The target was the DUF5348 domain-containing protein from Clostridium paraputrificum.

Target sequence: MVGILAYNKTLNKYGILVHDLWSIKGLNHGAGIEVYLDGDWRKDHIQYDDQNGEWYLVHSKLRGHKLENIKVRY

Starting nanobody, numbered sequentially along the chain: EVQLVESGGGLVQTGGSLRLSCTASGSLSSFSTMGWYRQVPGTQYELVAGIKSDGEAAYEDSVKGRFTISRDNAKNTLYLQMNSLKPEDTGMYYCAGKQRGVEGQSWGQGTQVTVSS

Co-folded model of the target and the binder:
């Protein structure tokens, strides 16, 4: 299923929205997803950076607020 | 405020069909998006299908081509047509929706779908 990453303030985690509905309310640290970047689907993982207090994508290196609205599938 | 009530669940054999209905106590047009979730007890809720107010639909890969979501604002009803049912489709089915300007999602009570082999 294809959706977007969105910050869930209640859980302090990024989840996945499909048509503005929560498909996943909050991704756990280390969860694998595919991200659509530069016209291609790429395998990645989301992790929490304890030092900077923000989530990031391991392979694409996108961090924090920049994760909003990234197109994903899982 | 707005209540969602599901109906149409039941026991059906593999390969059979069911049509689920979800009626809203208020206007269905107030929902920017609506969808159907399912849950097998002890598991997480799974978004099965969603539909925007303009009719654009999205489906979970395992139901694509077998299930059809639709909405009829005149009848104040959301539908899920389920064809070619499999035992793996067994679960409690919930109607849900996101109203414009309202935080969170509204949820129905659920209707049981059981698919026997």

All structures and binding effects described here came from computation, not measurement.

## Step 1: Q105G

In the starting nanobody, the first parent, Q105G removed a CDR3 side chain that lay against target Leu21 and hydrogen-bonded to the backbone of target Trp22. Predicted affinity decreased, and the mutation was dropped. The variant could not be placed reliably on the target, perhaps because glycine offered no side chain and loosened the loop.

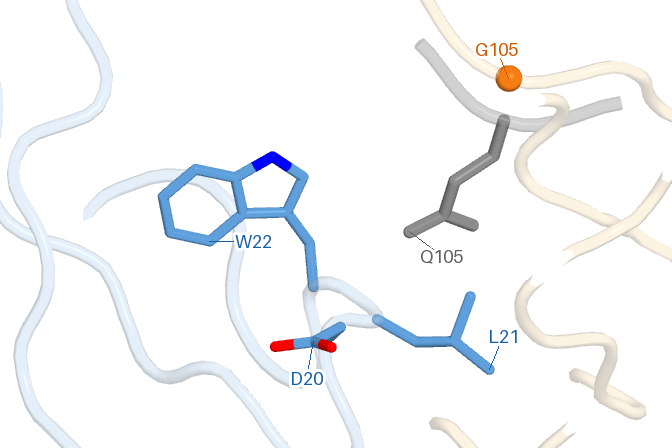
Q105G with target Asp20, Leu21 and Trp22, showing the old side chain in gray, the new one in orange and target residues in blue. Only one of the repeated predictions is pictured each time, with dashes for its possible hydrogen bonds; the description keeps to bonds found in a majority of the models.

## Step 2: S32T

S32T added a methyl group to a CDR1 residue that had no consistent contact with the target. Predicted binding was essentially unchanged, so the parent stayed. Thr32 found no lasting partner either, which probably explained the indifference.

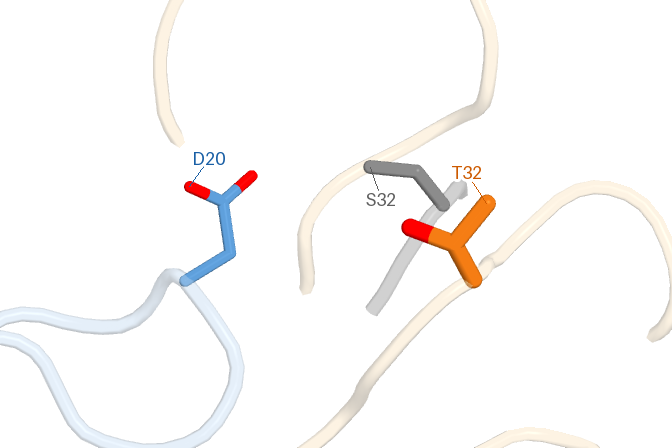
S32T with target Asp20.

## Step 3: T33A, G50N, Y59K

T33A replaced a threonine that touched target His19 and Leu21 and hydrogen-bonded to the His19 backbone. G50N and Y59K changed residues that only grazed the target, Gly50 at His19 and Leu21, and Tyr59 at Met1. The calculation neither favored nor disfavored the set, and it was not kept.

Ala33 retained only the packing against His19, while Asn50 contacted Val18 and His19, hydrogen-bonding to His19 and the Val18 backbone. Lys59 remained peripheral. Gains at position 50 may have offset losses at 33.

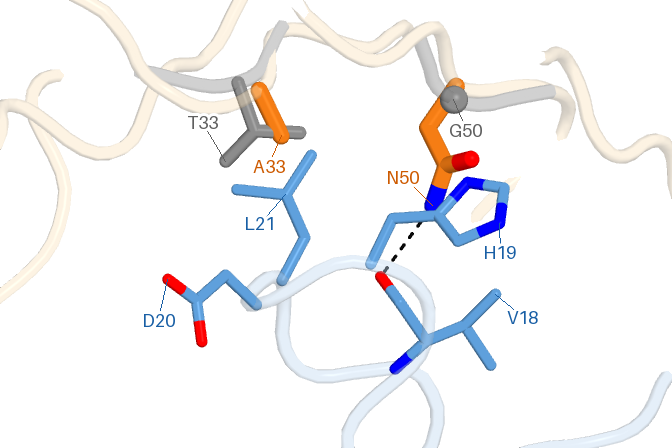
T33A and G50N with target Val18, His19, Asp20 and Leu21.

## Step 4: I51Q

I51Q put a polar side chain in place of a CDR2 isoleucine that made no sustained target contact. Predicted affinity held level, and Ile51 stayed. Glutamine did not engage the target either, suggesting that this position contributed little to the interface.

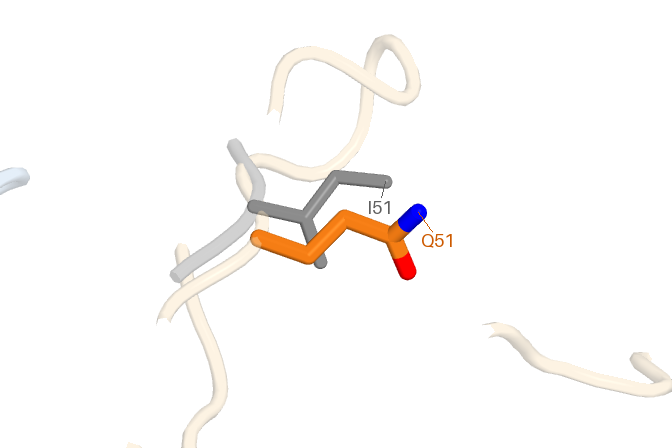
I51Q, with no target residue near enough to draw.

## Step 5: E56D, A57K, A58F, Q105P

E56D, A57K and A58F altered a CDR2 stretch where Glu56 and Ala58 rested against target His19 and Ala57 brushed it. Q105P replaced the glutamine contacting target Leu21 and Trp22. Together they were predicted to impair binding and were discarded. No dependable binding geometry emerged. Phenylalanine might have crowded His19, or proline distorted CDR3, but neither effect was isolated.

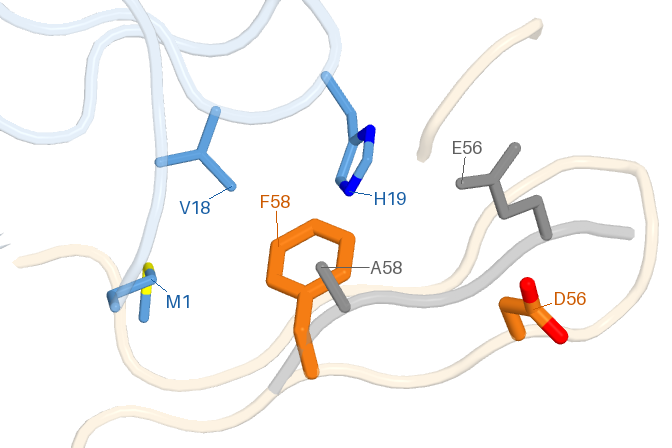
A58F and E56D with target Met1, Val18 and His19.

## Step 6: G50S

G50S added a small hydroxyl side chain where glycine had only skimmed target His19 and Leu21. Predicted affinity increased, and this variant became the parent. Ser50 sat against His19 and hydrogen-bonded to it, and binder Glu56 also gained a hydrogen bond to His19. Histidine can both donate and accept such bonds, and serine probably supplied a partner small enough for the space.

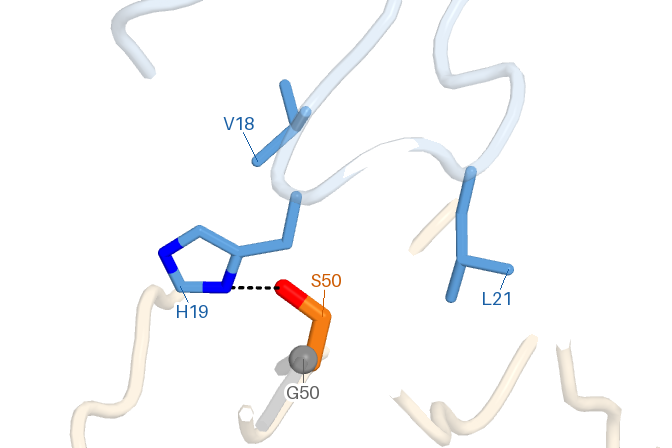
G50S with target Val18, His19 and Leu21.

## Step 7: E56R

E56R reversed the charge of the glutamate now hydrogen-bonded to target His19. The calculation disfavored it, leaving the parent in place. Arg56 lost the bond and scarcely reached the histidine. A carboxylate can accept a hydrogen bond from histidine, whereas arginine's side chain is a donor and was likely a poorer match.

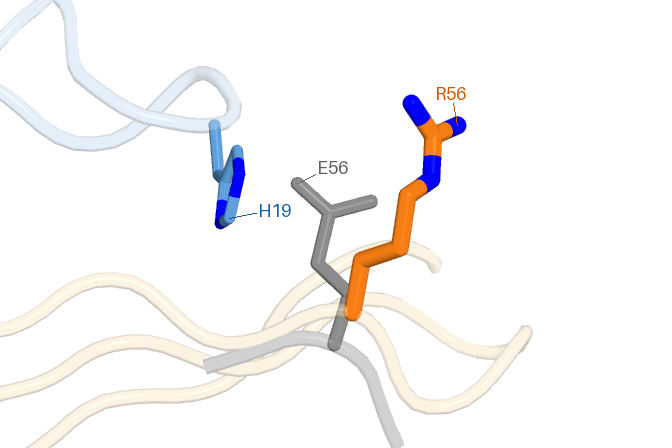
E56R with target His19.

## Step 8: T33D, S50T, Y59N

T33D and S50T changed residues that both contacted and hydrogen-bonded to target His19, with Thr33 also touching Leu21. Y59N replaced the tyrosine at the edge of target Met1. Predicted affinity decreased, and none was retained. The modelled complex was too uncertain to assign contacts. Repulsion between binder Asp33 and target Asp20 was one possible cause, and crowding by the Thr50 methyl another.

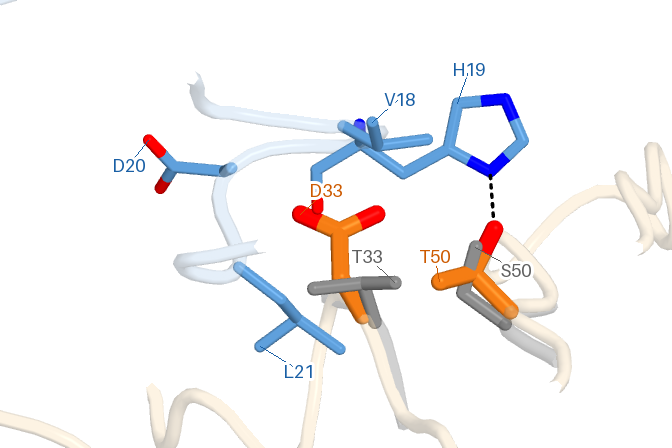
T33D and S50T with target Val18, His19, Asp20 and Leu21.

## Step 9: S50G, K52R, E56L, Y59F

S50G, K52R and E56L changed the surroundings of target His19, which Ser50 and Glu56 hydrogen-bonded to and Lys52 leaned against. Y59F altered the faint contact with target Met1. This combination was disfavored by the calculation and set aside.

Arg52 and Leu56 lay against His19, but the hydrogen bonds from positions 50 and 56 were gone, and Phe59 stayed marginal. Nonpolar contact apparently did not replace the polar pairing.

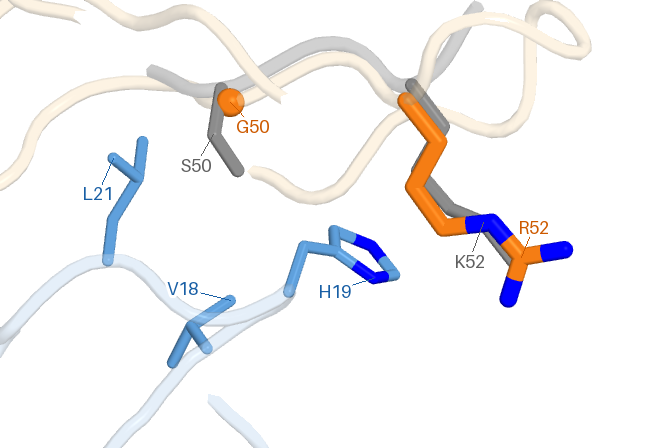
S50G and K52R with target Val18, His19 and Leu21.

## Step 10: K98N

K98N shortened and neutralized a CDR3 lysine in light contact with target Asp20 and Leu21. It was predicted to impair binding, so Lys98 remained. Asn98 gained a hydrogen bond to the Asp20 backbone, and the contacts alone did not explain the result. Losing a positive charge near that aspartate may have cost more than the bond returned.

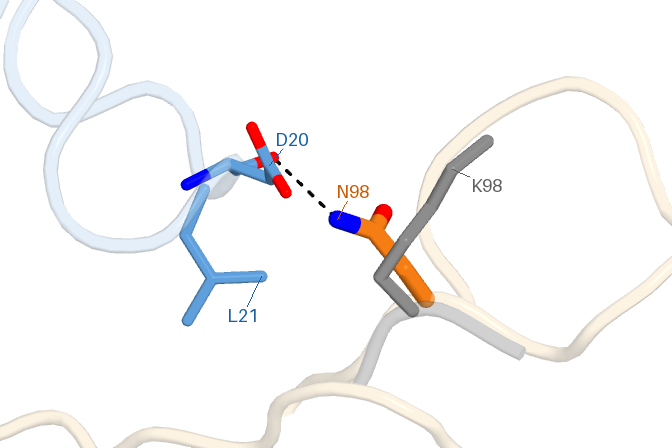
K98N with target Asp20 and Leu21.

## Step 11: S32T, Y59L, Q105V

S32T and Y59L changed outlying residues: Ser32 had no regular partner, and Tyr59 grazed target Met1. Q105V replaced the glutamine that contacted target Leu21 and bonded to the Trp22 backbone. The calculation favored the set, and all three entered the parent.

Val105 gave up the hydrogen bond but stayed against Leu21, while Thr32 and Leu59 added no contacts. Pairing valine with leucine was a plausible hydrophobic benefit, although the gain could not be assigned to one mutation.

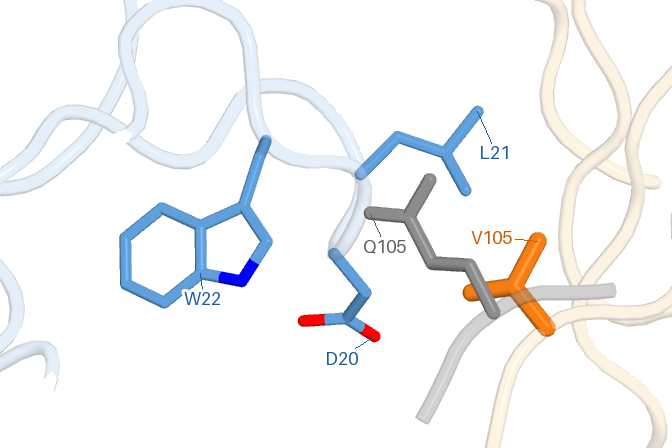
Q105V with target Asp20, Leu21 and Trp22.

## Step 12: K52R

K52R exchanged the lysine resting against target His19 for another long, basic residue. There was no appreciable change in predicted affinity, and the parent kept Lys52. Arginine made the same contact, so the two seemed interchangeable here.

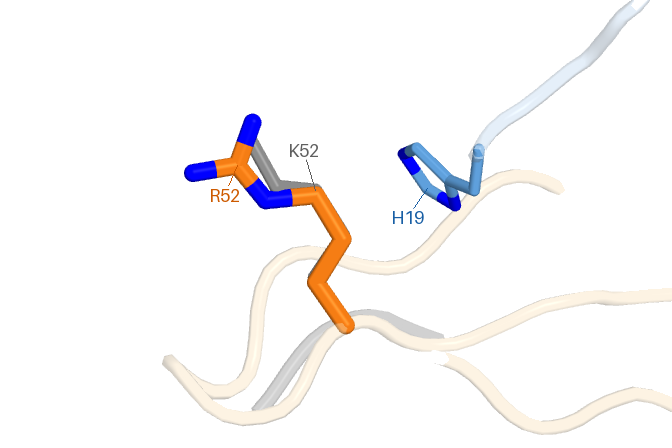
K52R with target His19.

## Step 13: T33G

T33G removed the side chain of the threonine that touched target His19 and Leu21 and hydrogen-bonded to the His19 backbone. The mutation was predicted to improve binding and was carried forward.

Gly33 hardly contacted either residue, and binder Leu47 lost its packing against target Val18, but binder Thr32 gained a hydrogen bond to target Asp20. Extra room or backbone freedom may have let CDR1 settle into a better position.

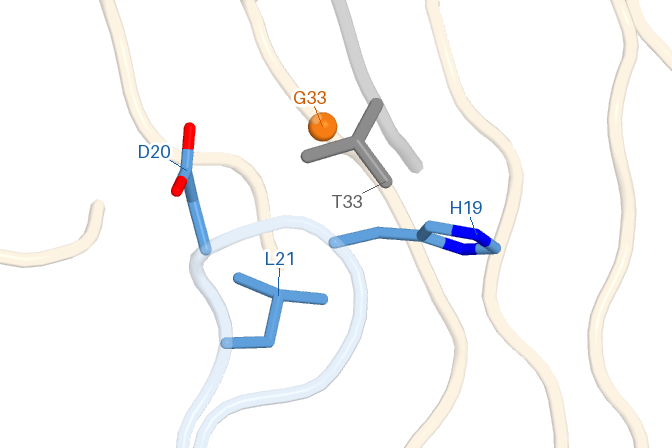
T33G with target His19, Asp20 and Leu21.

## Step 14: S50K, A57Q, L59T

S50K replaced the serine hydrogen-bonded to target His19, while A57Q and L59T changed residues that just brushed target His19 and Met1, respectively. Predicted affinity decreased sharply, and the parent stood. The variant had no trustworthy placement on the target. A long, charged lysine in the space that serine had filled was the likeliest cause, though it was not tested alone.

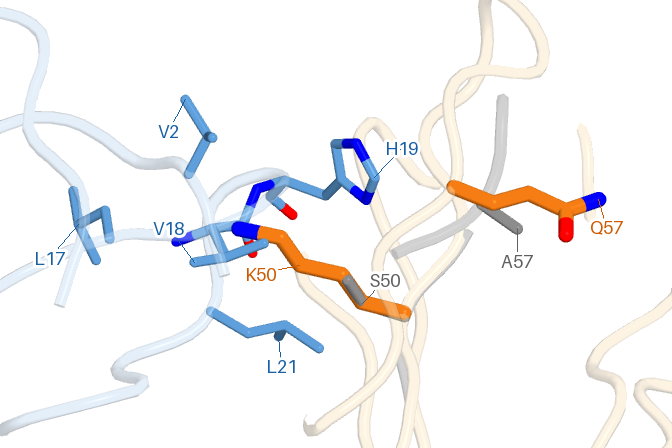
S50K and A57Q, with the variant overlaid on the parent's pose, beside target Val2, Leu17, Val18, His19 and Leu21.

## Step 15: M34I, I51Q, K52R, E56D

M34I, I51Q, K52R and E56D were made together. In this parent, Met34 grazed target Leu21, Lys52 lay against target His19, and Ile51 and Glu56 only skimmed that histidine. Predicted affinity increased, making this variant the parent.

Asp56 hydrogen-bonded to His19, which Glu56 had ceased to do, while the other contacts were much as before. The shorter acid may have positioned its carboxylate better. I51Q and K52R had each been neutral in earlier parents, consistent with that reading but not proof of it.

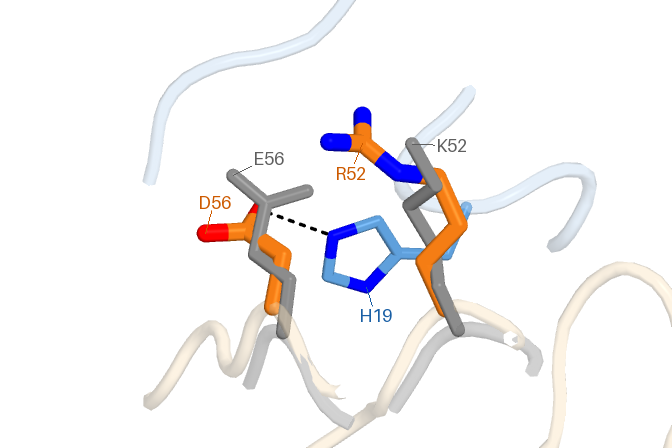
K52R and E56D with target His19.

## Step 16: V105N

V105N put a small amide in place of the valine lying against target Leu21. The calculation showed no clear preference, and Val105 was retained. Asn105 made only glancing contact with Leu21, so close hydrophobic packing at this position appeared dispensable.

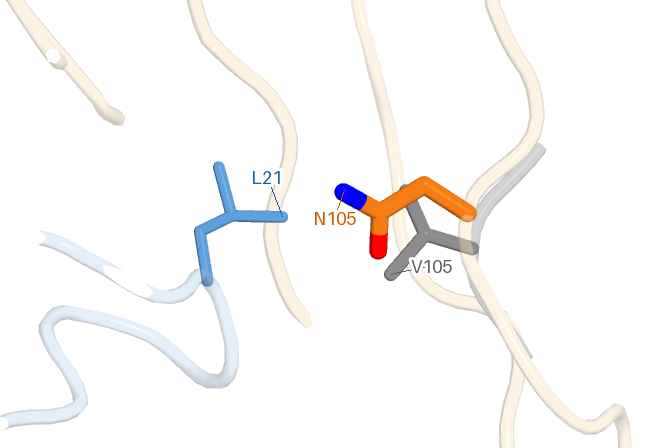
V105N with target Leu21.

## Final design

The best design overall carried S32T, T33G, M34I, G50S, I51Q, K52R, E56D, Y59L and Q105V. The calculation strongly favored it over the starting nanobody, and its interface was predicted with confidence.

Final sequence: EVQLVESGGGLVQTGGSLRLSCTASGSLSSFTGIGWYRQVPGTQYELVASQRSDGDAALEDSVKGRFTISRDNAKNTLYLQMNSLKPEDTGMYYCAGKQRGVEGVSWGQGTQVTVSS

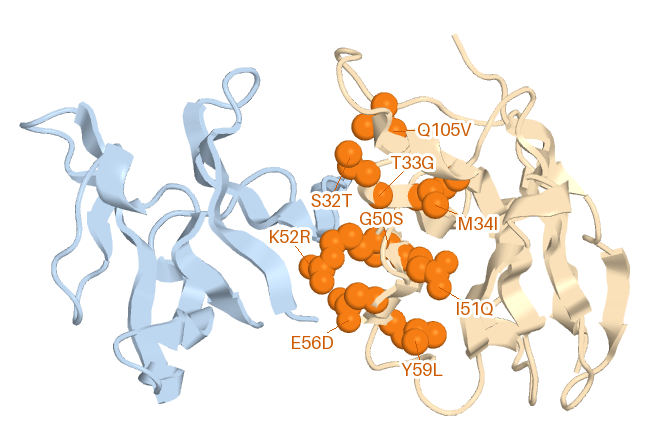
The whole final complex, with the target in pale blue, the binder in pale orange and side chains that differ from the start as orange spheres.

The predictions favored a binder that surrounded target His19 with a small hydroxyl at position 50, an acid at 56 and either lysine or arginine at 52. Target Asp20 was met by binder Lys98 and Thr32, with glycine preferred over threonine at 33. The framework residues, never varied, completed the interface: Tyr37 contacted target Leu21 and hydrogen-bonded to the Trp22 backbone, while Leu47 lay against target Met1, Leu21 and Ser23. Binder Val105 also covered Leu21, although asparagine served about as well.

The calculation argued against arginine at 56, asparagine at 98 and glycine at 105. It also disfavored combinations that stripped away the hydrogen bonds to His19, paired Asp33 with Thr50 or Phe58 with Pro105, or, most strongly, included lysine at 50.